Reshaping a nanobody interface with an SMI1-KNR4 protein

The surface this nanobody covers on its target, an SMI1-KNR4 cell-wall protein from Burkholderiales, is built from strands, a short helical stretch and neighbouring loops. It mixes aromatic and aliphatic side chains with polar groups and exposed backbone. All structures and outcomes here are computed predictions, not measurements, and real binding may differ.

Target sequence: MYDDLLPLKTPEKLLGNLKPVDAADLRRKHADLPDDYVSFLSRIGAGTIGRSQYSLYTGLVEPGFVYGDVPPQLAGVLLFGDDFQGFNAGFRTKTWEVVEIDPLDRRVHVAAPSFEAFIRNTIKNLL

Starting nanobody: DVQLVESGGGLVQPGGSLRLSCAASESISRIYFMAWYRQGPGEQRELVAVIALRGNANYADSVKGRFTISRDNAKNMVYLLMSNLRPEDTAVYYCNRLYAIPWGQGTQVTVSS

Co-folded model of the target and the binder:
Amino acid sequence: MYDDLLPLKTPEKLLGNLKPVDAADLRRKHADLPDDYVSFLSRIGAGTIGRSQYSLYTGLVEPGFVYGDVPPQLAGVLLFGDDFQGFNAGFRTKTWEVVEIDPLDRRVHVAAPSFEAFIRNTIKNLL
Amino acid sequence: DVQLVESGGGLVQPGGSLRLSCAASESISRIYFMAWYRQGPGEQRELVAVIALRGNANYADSVKGRFTISRDNAKNMVYLLMSNLRPEDTAVYYCNRLYAIPWGQGTQVTVSS
């Protein structure tokens, strides 16, 4: 999975600053993580995509650390990254679909059916 | 590679205070979220506090009302002011970007009577 992205991991390429994360450490914190998310972090890595174009975290963040009080629409959401401008993306943990959160009104919308779909679209749009 | 040097740890009695400092080797003014973490003996590293670029901060429930995170972007510094310390706050404290690698060496905080 993701072998086609390895050419982008060379220095000065879009994914060149990503550093692999231990899959066992990720699953220790959340045993039910989607395989496509774990595979990306372990094979491609986490960190900064491009020149401060996307920040992919080494794990999942509880929304309370970003928003303080957690409104009902963020219940069961865990965050995996941001766009360096405060727009977070994360998982709705009931379905593991990817959502994005509007920082102005905290409106949540489905951005992709999976992490792979989300991250490949993000990479495509940055090429 | 951003180097992060934590300092300010030490031995303190319960109820005491400490101020931790984090010096970054490069500018933090483009980094939206900075954070403090801690790792107790035999435990996993846990997120303690997060501060956004413009200063809004959020905390783990276990430290709310006792800890204050701040950042000085001009000086490339992040701070953690810890008040009313308890023995369970004993840990190595680390600063970093929100969920990023690599880690600095951390600074030991020990709270004991």

Numbering runs sequentially along each chain and follows no antibody scheme. Target residues are always labelled as such; all others belong to the nanobody. At the outset, CDR1 lies against target V66, D82 and F84 to G86, CDR2 and nearby framework surround target F65, and CDR3 runs along target Y57 to V61. Each mutant is made from and compared with the reference, the best design so far.

1. R54N replaces a CDR2 arginine that has no stable contact with the target. Predicted affinity rises sharply, and this mutant becomes the reference. N54 makes no lasting contact either, so the contacts do not explain the gain.

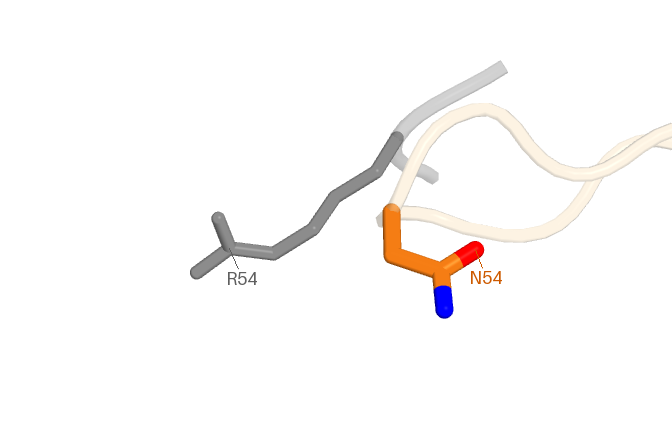
R54N, with the old side chain in gray and the new in orange; target residues, blue in close-ups, are too distant to be drawn here. Dashes in these pictures mark polar contacts in a single prediction; the text counts only contacts that most of the models share.

2. A100G/P102D changes two CDR3 residues at the edge of the interface, where A100 grazes target T58 and P102 grazes target K19. Predicted affinity falls steeply, and the reference is kept. The mutant cannot be placed reliably on the target. Adding a glycine while removing a proline may leave this loop too loose.

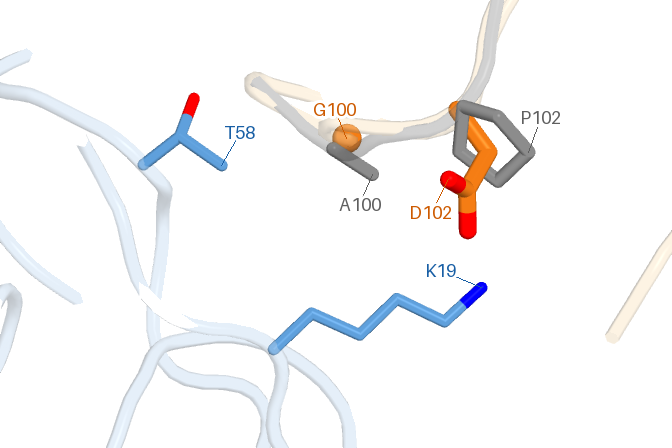
A100G/P102D laid onto the reference pose, beside target K19 and T58.

3. R97K/L98I makes two conservative substitutions in CDR3. R97 hydrogen-bonds to target T48, and L98 rests against target Y57 and V61. The mutant is far inferior by the score and is dropped. No dependable binding mode emerges. Lysine has less reach than arginine, and isoleucine branches closer to the backbone than leucine, so either could spoil the fit despite the similar chemistry.

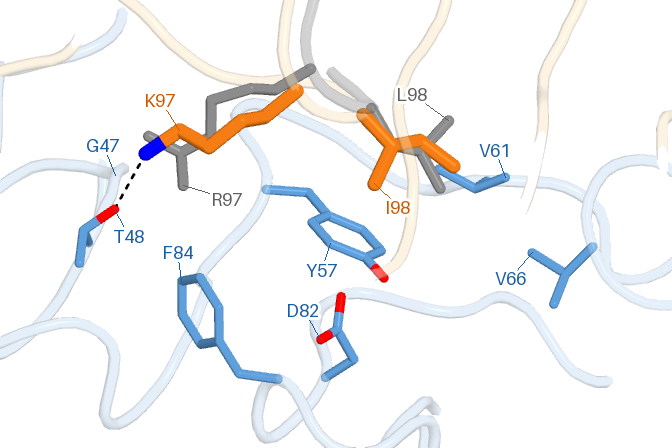
R97K/L98I, with target residues including T48, Y57 and V61.

4. R30N/Y99P alters CDR1 and CDR3. R30 only brushes target S52 and F84, whereas Y99 lies across target Y57, G59, L60 and V61 and hydrogen-bonds through its backbone to target T58. Predicted affinity decreases greatly, so the reference stands. The mutant's placement is uncertain. Proline is the likelier culprit, since it lacks an amide hydrogen and tends to disrupt backbone pairing with a strand.

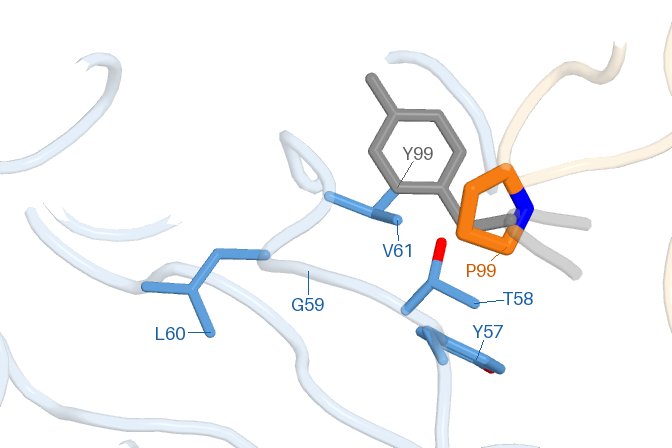
Y99P beside the target stretch from Y57 to V61.

5. M34L/Y99G changes M34, a CDR1 residue without a persistent target contact, and removes the Y99 ring from target Y57, G59, L60 and V61. Predicted affinity increases, and both substitutions join R54N in the reference. G99 keeps only the backbone-to-backbone hydrogen bond with target T58, and framework D1 loses its salt bridge to target K19. Glycine may let the backbone pair with less strain, or L34 may settle the nanobody's core; their shares cannot be separated.

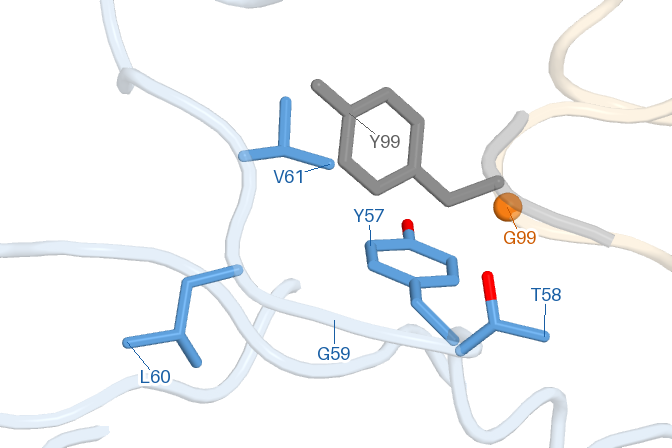
Y99G, with target Y57, T58, G59, L60 and V61.

6. G99Y/I101L restores tyrosine where G99 pairs with the backbone of target T58, and alters I101, which leans on target K19 and T58. Predicted affinity falls a long way, and neither substitution is kept. Y99 holds the backbone bond and covers target Y57, G59 and V61, while L101 keeps the partners of I101. However, Y32 in CDR1 loses target F84, suggesting that local packing comes at the expense of fit elsewhere.

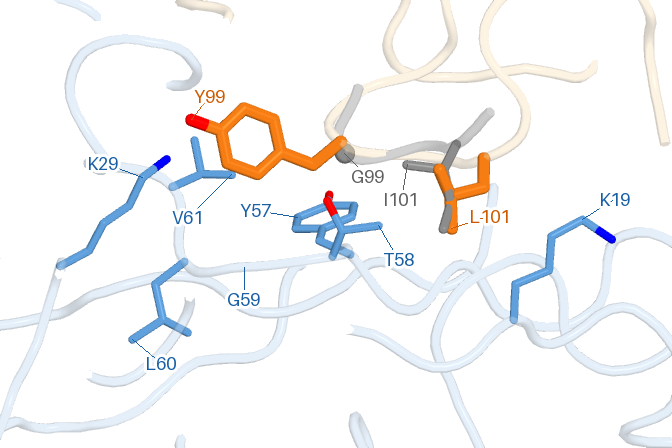
G99Y/I101L, with target residues including K19, Y57, T58 and V61.

7. F33H/R97I replaces the CDR1 ring that sits on target V66, D82 and G86, along with the arginine bonded to target T48. By the score, this mutant is inferior and is set aside. H33 still meets target V66 and D82 and adds a hydrogen bond to target N88, but I97 merely skims target S55. The new bond probably cannot repay the loss of the arginine's bond and of a more hydrophobic ring.

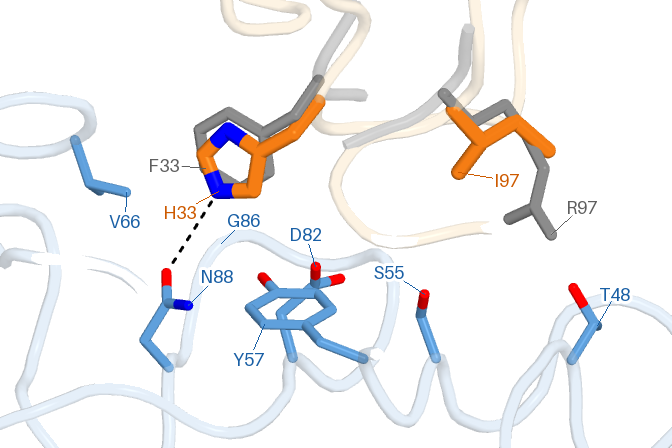
F33H/R97I, with target residues including T48, S55, V66, D82 and N88.

8. L98Y puts an aromatic ring in place of the leucine nestled against target Y57 and V61. Predicted affinity decreases sharply, leaving the reference as it is. No trustworthy complex is predicted. Because this substitution comes alone, the loss belongs to position 98, where the space probably suits leucine but not a longer, rigid side chain with a polar tip.

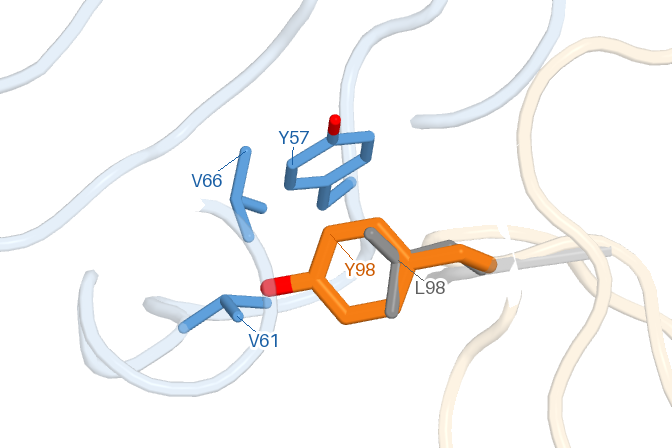
L98Y laid onto the reference pose, near target Y57, V61 and V66.

9. N58V/G99W changes CDR2 residue N58, which touches target F65 and hydrogen-bonds to the target backbone around V66, together with G99, the backbone partner of target T58. The result is far inferior by the score and is discarded. V58 contacts target F65 and G68 without hydrogen bonds. W99 bonds to target T58 and covers target Y57 and V61, but Y32 again parts from target F84. Both the missing amide and the added bulk may contribute.

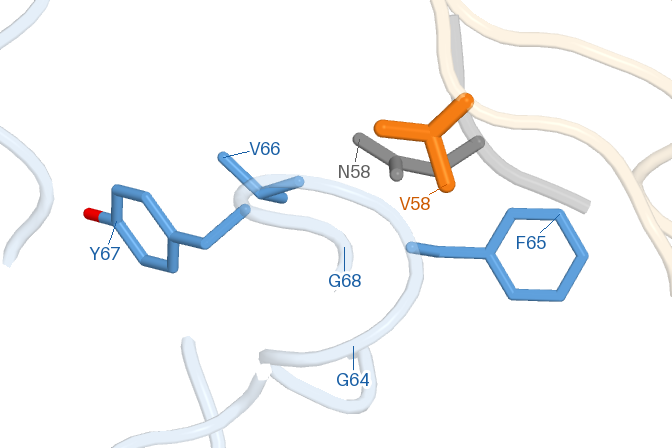
N58V beside the target stretch from G64 to G68.

10. F33I/R97H revisits the phenylalanine on target V66, D82 and G86 and the arginine that reaches target T48. Predicted affinity falls heavily, and the reference holds. I33 retains only target V66, while H97 hydrogen-bonds to target S55 and D82 and presses on target F84. The nanobody shifts, separating Y32 from target F84 and breaking the bonds from N58 to the backbone of target V66 and G68. The shorter side chains seem to find partners by pulling the rest out of alignment.

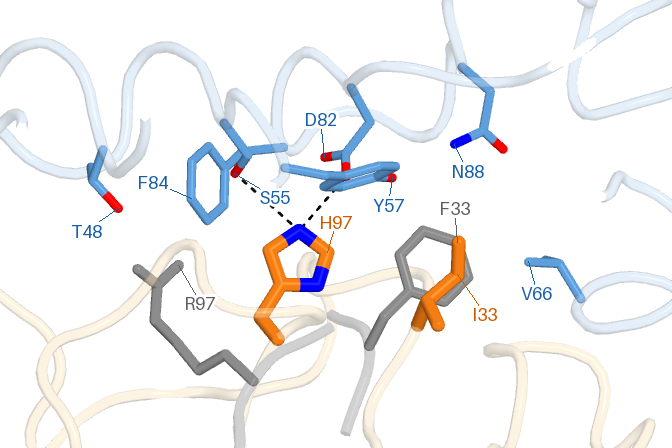
F33I/R97H, with target residues including T48, S55, V66, D82 and F84.

11. F33D/V50T introduces polar groups where F33 meets target V66, D82 and G86 and where V50, in CDR2, meets target F65. A large decrease in predicted affinity rules the pair out. The mutant has no well-defined position on the target. D33 would plausibly repel target D82, and T50 would bring a hydroxyl against a hydrophobic ring.

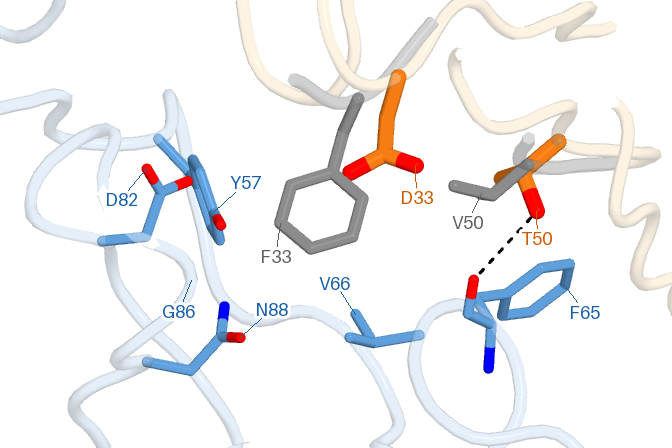
F33D/V50T, with target residues including F65, V66, D82 and G86.

12. A100G/P102D repeats the substitutions of mutant 2, with A100 and P102 still in glancing contact with target T58 and K19, respectively. Predicted affinity rises, and the pair is carried forward in the new reference. G100 still only grazes target T58, but D102 forms a salt bridge with target K19, a plausible source of the gain. The background differs from that of mutant 2 only by M34L/Y99G, which may let CDR3 adopt a shape that presents the aspartate to the lysine.

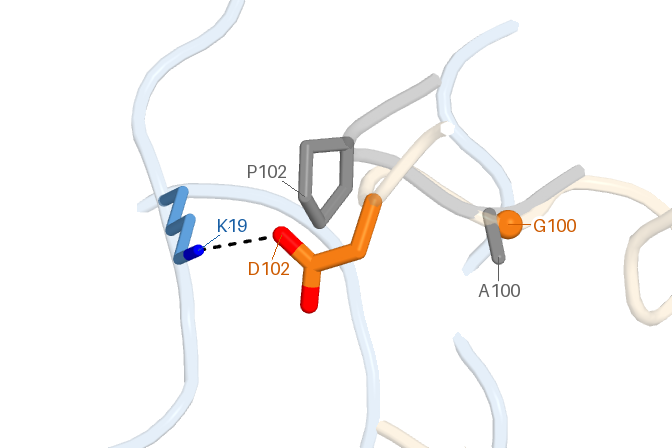
A100G/P102D beside target K19.

13. N58D/G100T places a charge at N58, which touches target F65 and bonds to the backbone of target V66, and adds a branched side chain at G100, near target T58. The mutant proves far inferior by the score and is not retained. It docks differently, with D58 lacking a stable partner and T100 brushing target V66. Aspartate cannot donate a hydrogen bond to a backbone carbonyl as asparagine can, and threonine may also restrict CDR3.

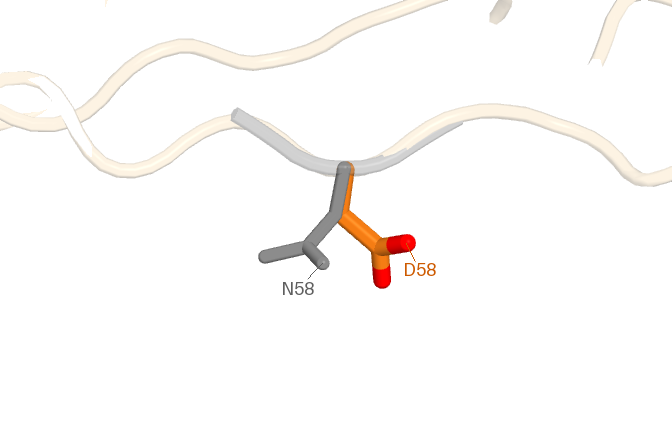
N58D, with the reference nanobody laid onto the mutant's pose and no target residue near enough to be drawn.

14. Y59W/L98E enlarges a CDR2 residue that just reaches target F65 and puts an acid in place of the leucine on target Y57 and V61. Predicted affinity falls sharply, and the reference remains. The prediction does not settle on a reliable complex. Burying a carboxylate against hydrophobic side chains is the likely cost, though W59 could add to it.

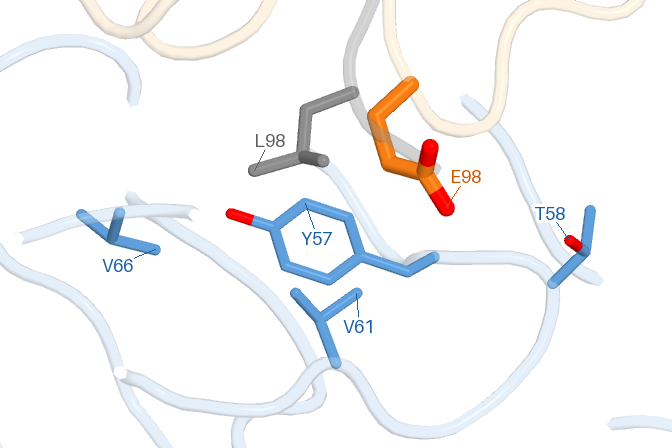
L98E, with target Y57, T58, V61 and V66.

15. Y59F/I101A removes the hydroxyl from Y59, at the fringe of target F65, and shortens I101, which rests on target K19 and T58. Predicted affinity is essentially unchanged, so the reference is retained. F59 remains peripheral, and A101 keeps target K19 but loses target T58. Neither the hydroxyl nor the full isoleucine appears essential, unless opposing effects cancel.

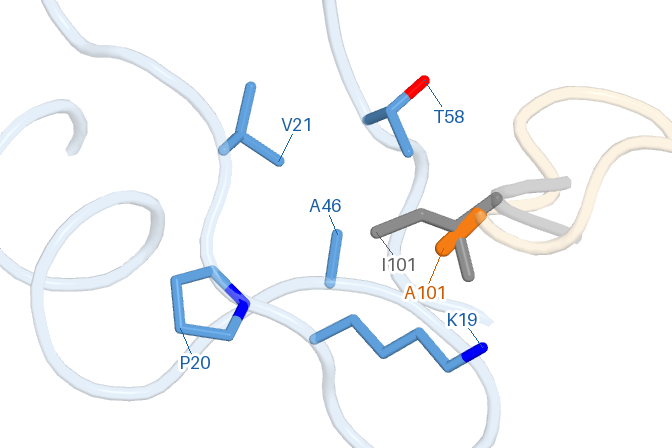
I101A, with target K19, P20, V21, A46 and T58.

16. G99L adds a hydrophobic side chain to the residue whose backbone pairs with target T58. Predicted affinity decreases, and glycine stays. L99 preserves the pairing, gains a further hydrogen bond to target T58 and spreads over target Y57, G59, L60 and V61, yet F33 loses target G86. As in mutants 6 and 9, bulk here coincides with a lost CDR1 contact, hinting that it alters how the whole nanobody sits.

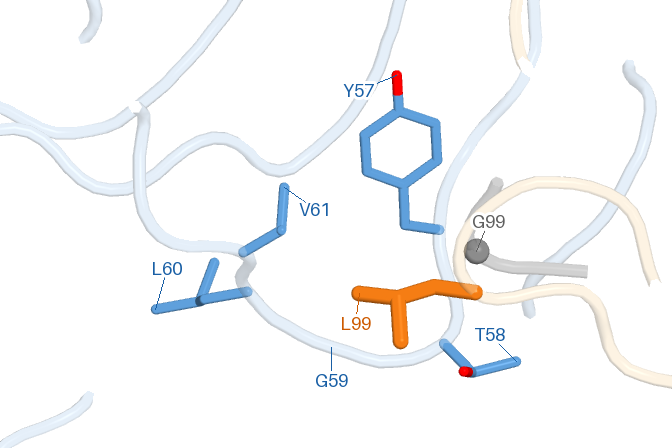
G99L along the target stretch from Y57 to V61.

17. Y59V/L98E trims the tyrosine that skims target F65 and again swaps glutamate for the leucine against target Y57 and V61. By the score, the mutant is far inferior, and it is passed over. Its binding mode is unresolved. Two different residues at position 59 give the same result alongside L98E, which points to the glutamate as the probable cause.

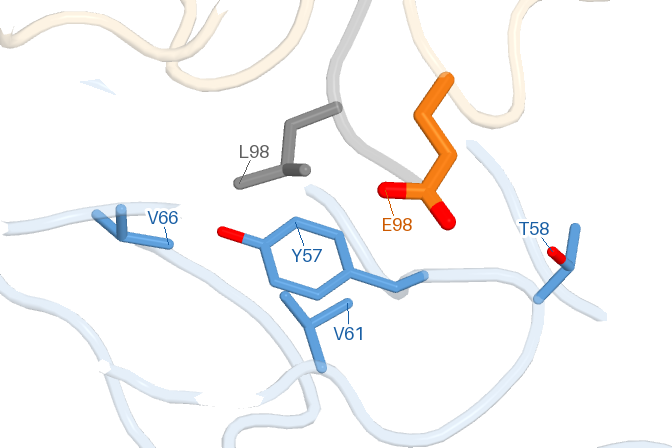
L98E near target Y57, T58, V61 and V66.

18. G99V puts a small, branched side chain on the backbone partner of target T58. Predicted affinity decreases greatly, and the substitution is rejected. V99 loses the backbone hydrogen bond and scarcely reaches target Y57, while F33 again loses target G86. Branching next to the backbone may obstruct the pairing in this loop, which would explain why valine costs more than leucine.

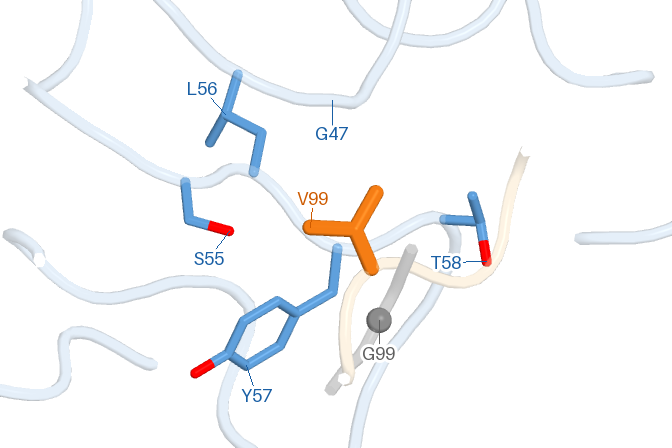
G99V, with target G47, S55, L56, Y57 and T58.

The best design overall is mutant 12, which carries M34L/R54N/Y99G/A100G/P102D. Its predicted affinity is far above that of the starting nanobody, and its interface is modelled with confidence.

Final nanobody: DVQLVESGGGLVQPGGSLRLSCAASESISRIYFLAWYRQGPGEQRELVAVIALNGNANYADSVKGRFTISRDNAKNMVYLLMSNLRPEDTAVYYCNRLGGIDWGQGTQVTVSS

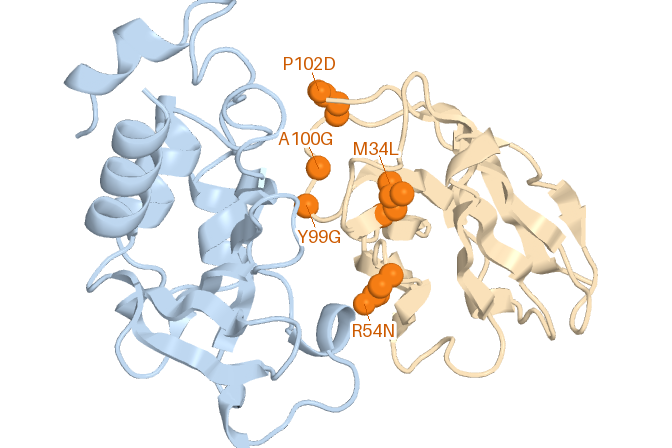
The whole final complex, with the target in pale blue, the nanobody in pale orange and the side chains that differ from the start as orange spheres.

For this target, the predictions favor closely fitted hydrophobic contacts: leucine at 98 against target Y57 and V61, and phenylalanine at 33 against target V66, D82 and G86. Around them, Y32 covers target F84 to G86, while L47, V50 and A60 enclose target F65. The favored polar anchors are asparagine at 58 for the backbone of target V66 and arginine at 97 for target T48 and S55, although the evidence for positions 33, 50, 58 and 97 comes only from paired substitutions.

In CDR3, the predictions prefer glycine at 99, pairing with the backbone of target T58. With L34 and G99 in place, they also favor glycine at 100 together with an aspartate at 102 facing target K19. Asparagine is strongly preferred to arginine at 54, for reasons the contacts do not reveal, while positions 59 and 101 seem to tolerate phenylalanine and alanine.

The predictions argue against acids at 33, 58 or 98, tyrosine at 98, and proline, valine or bulky side chains at 99. More broadly, they disfavor extra local contacts that come at the cost of established ones elsewhere in the interface.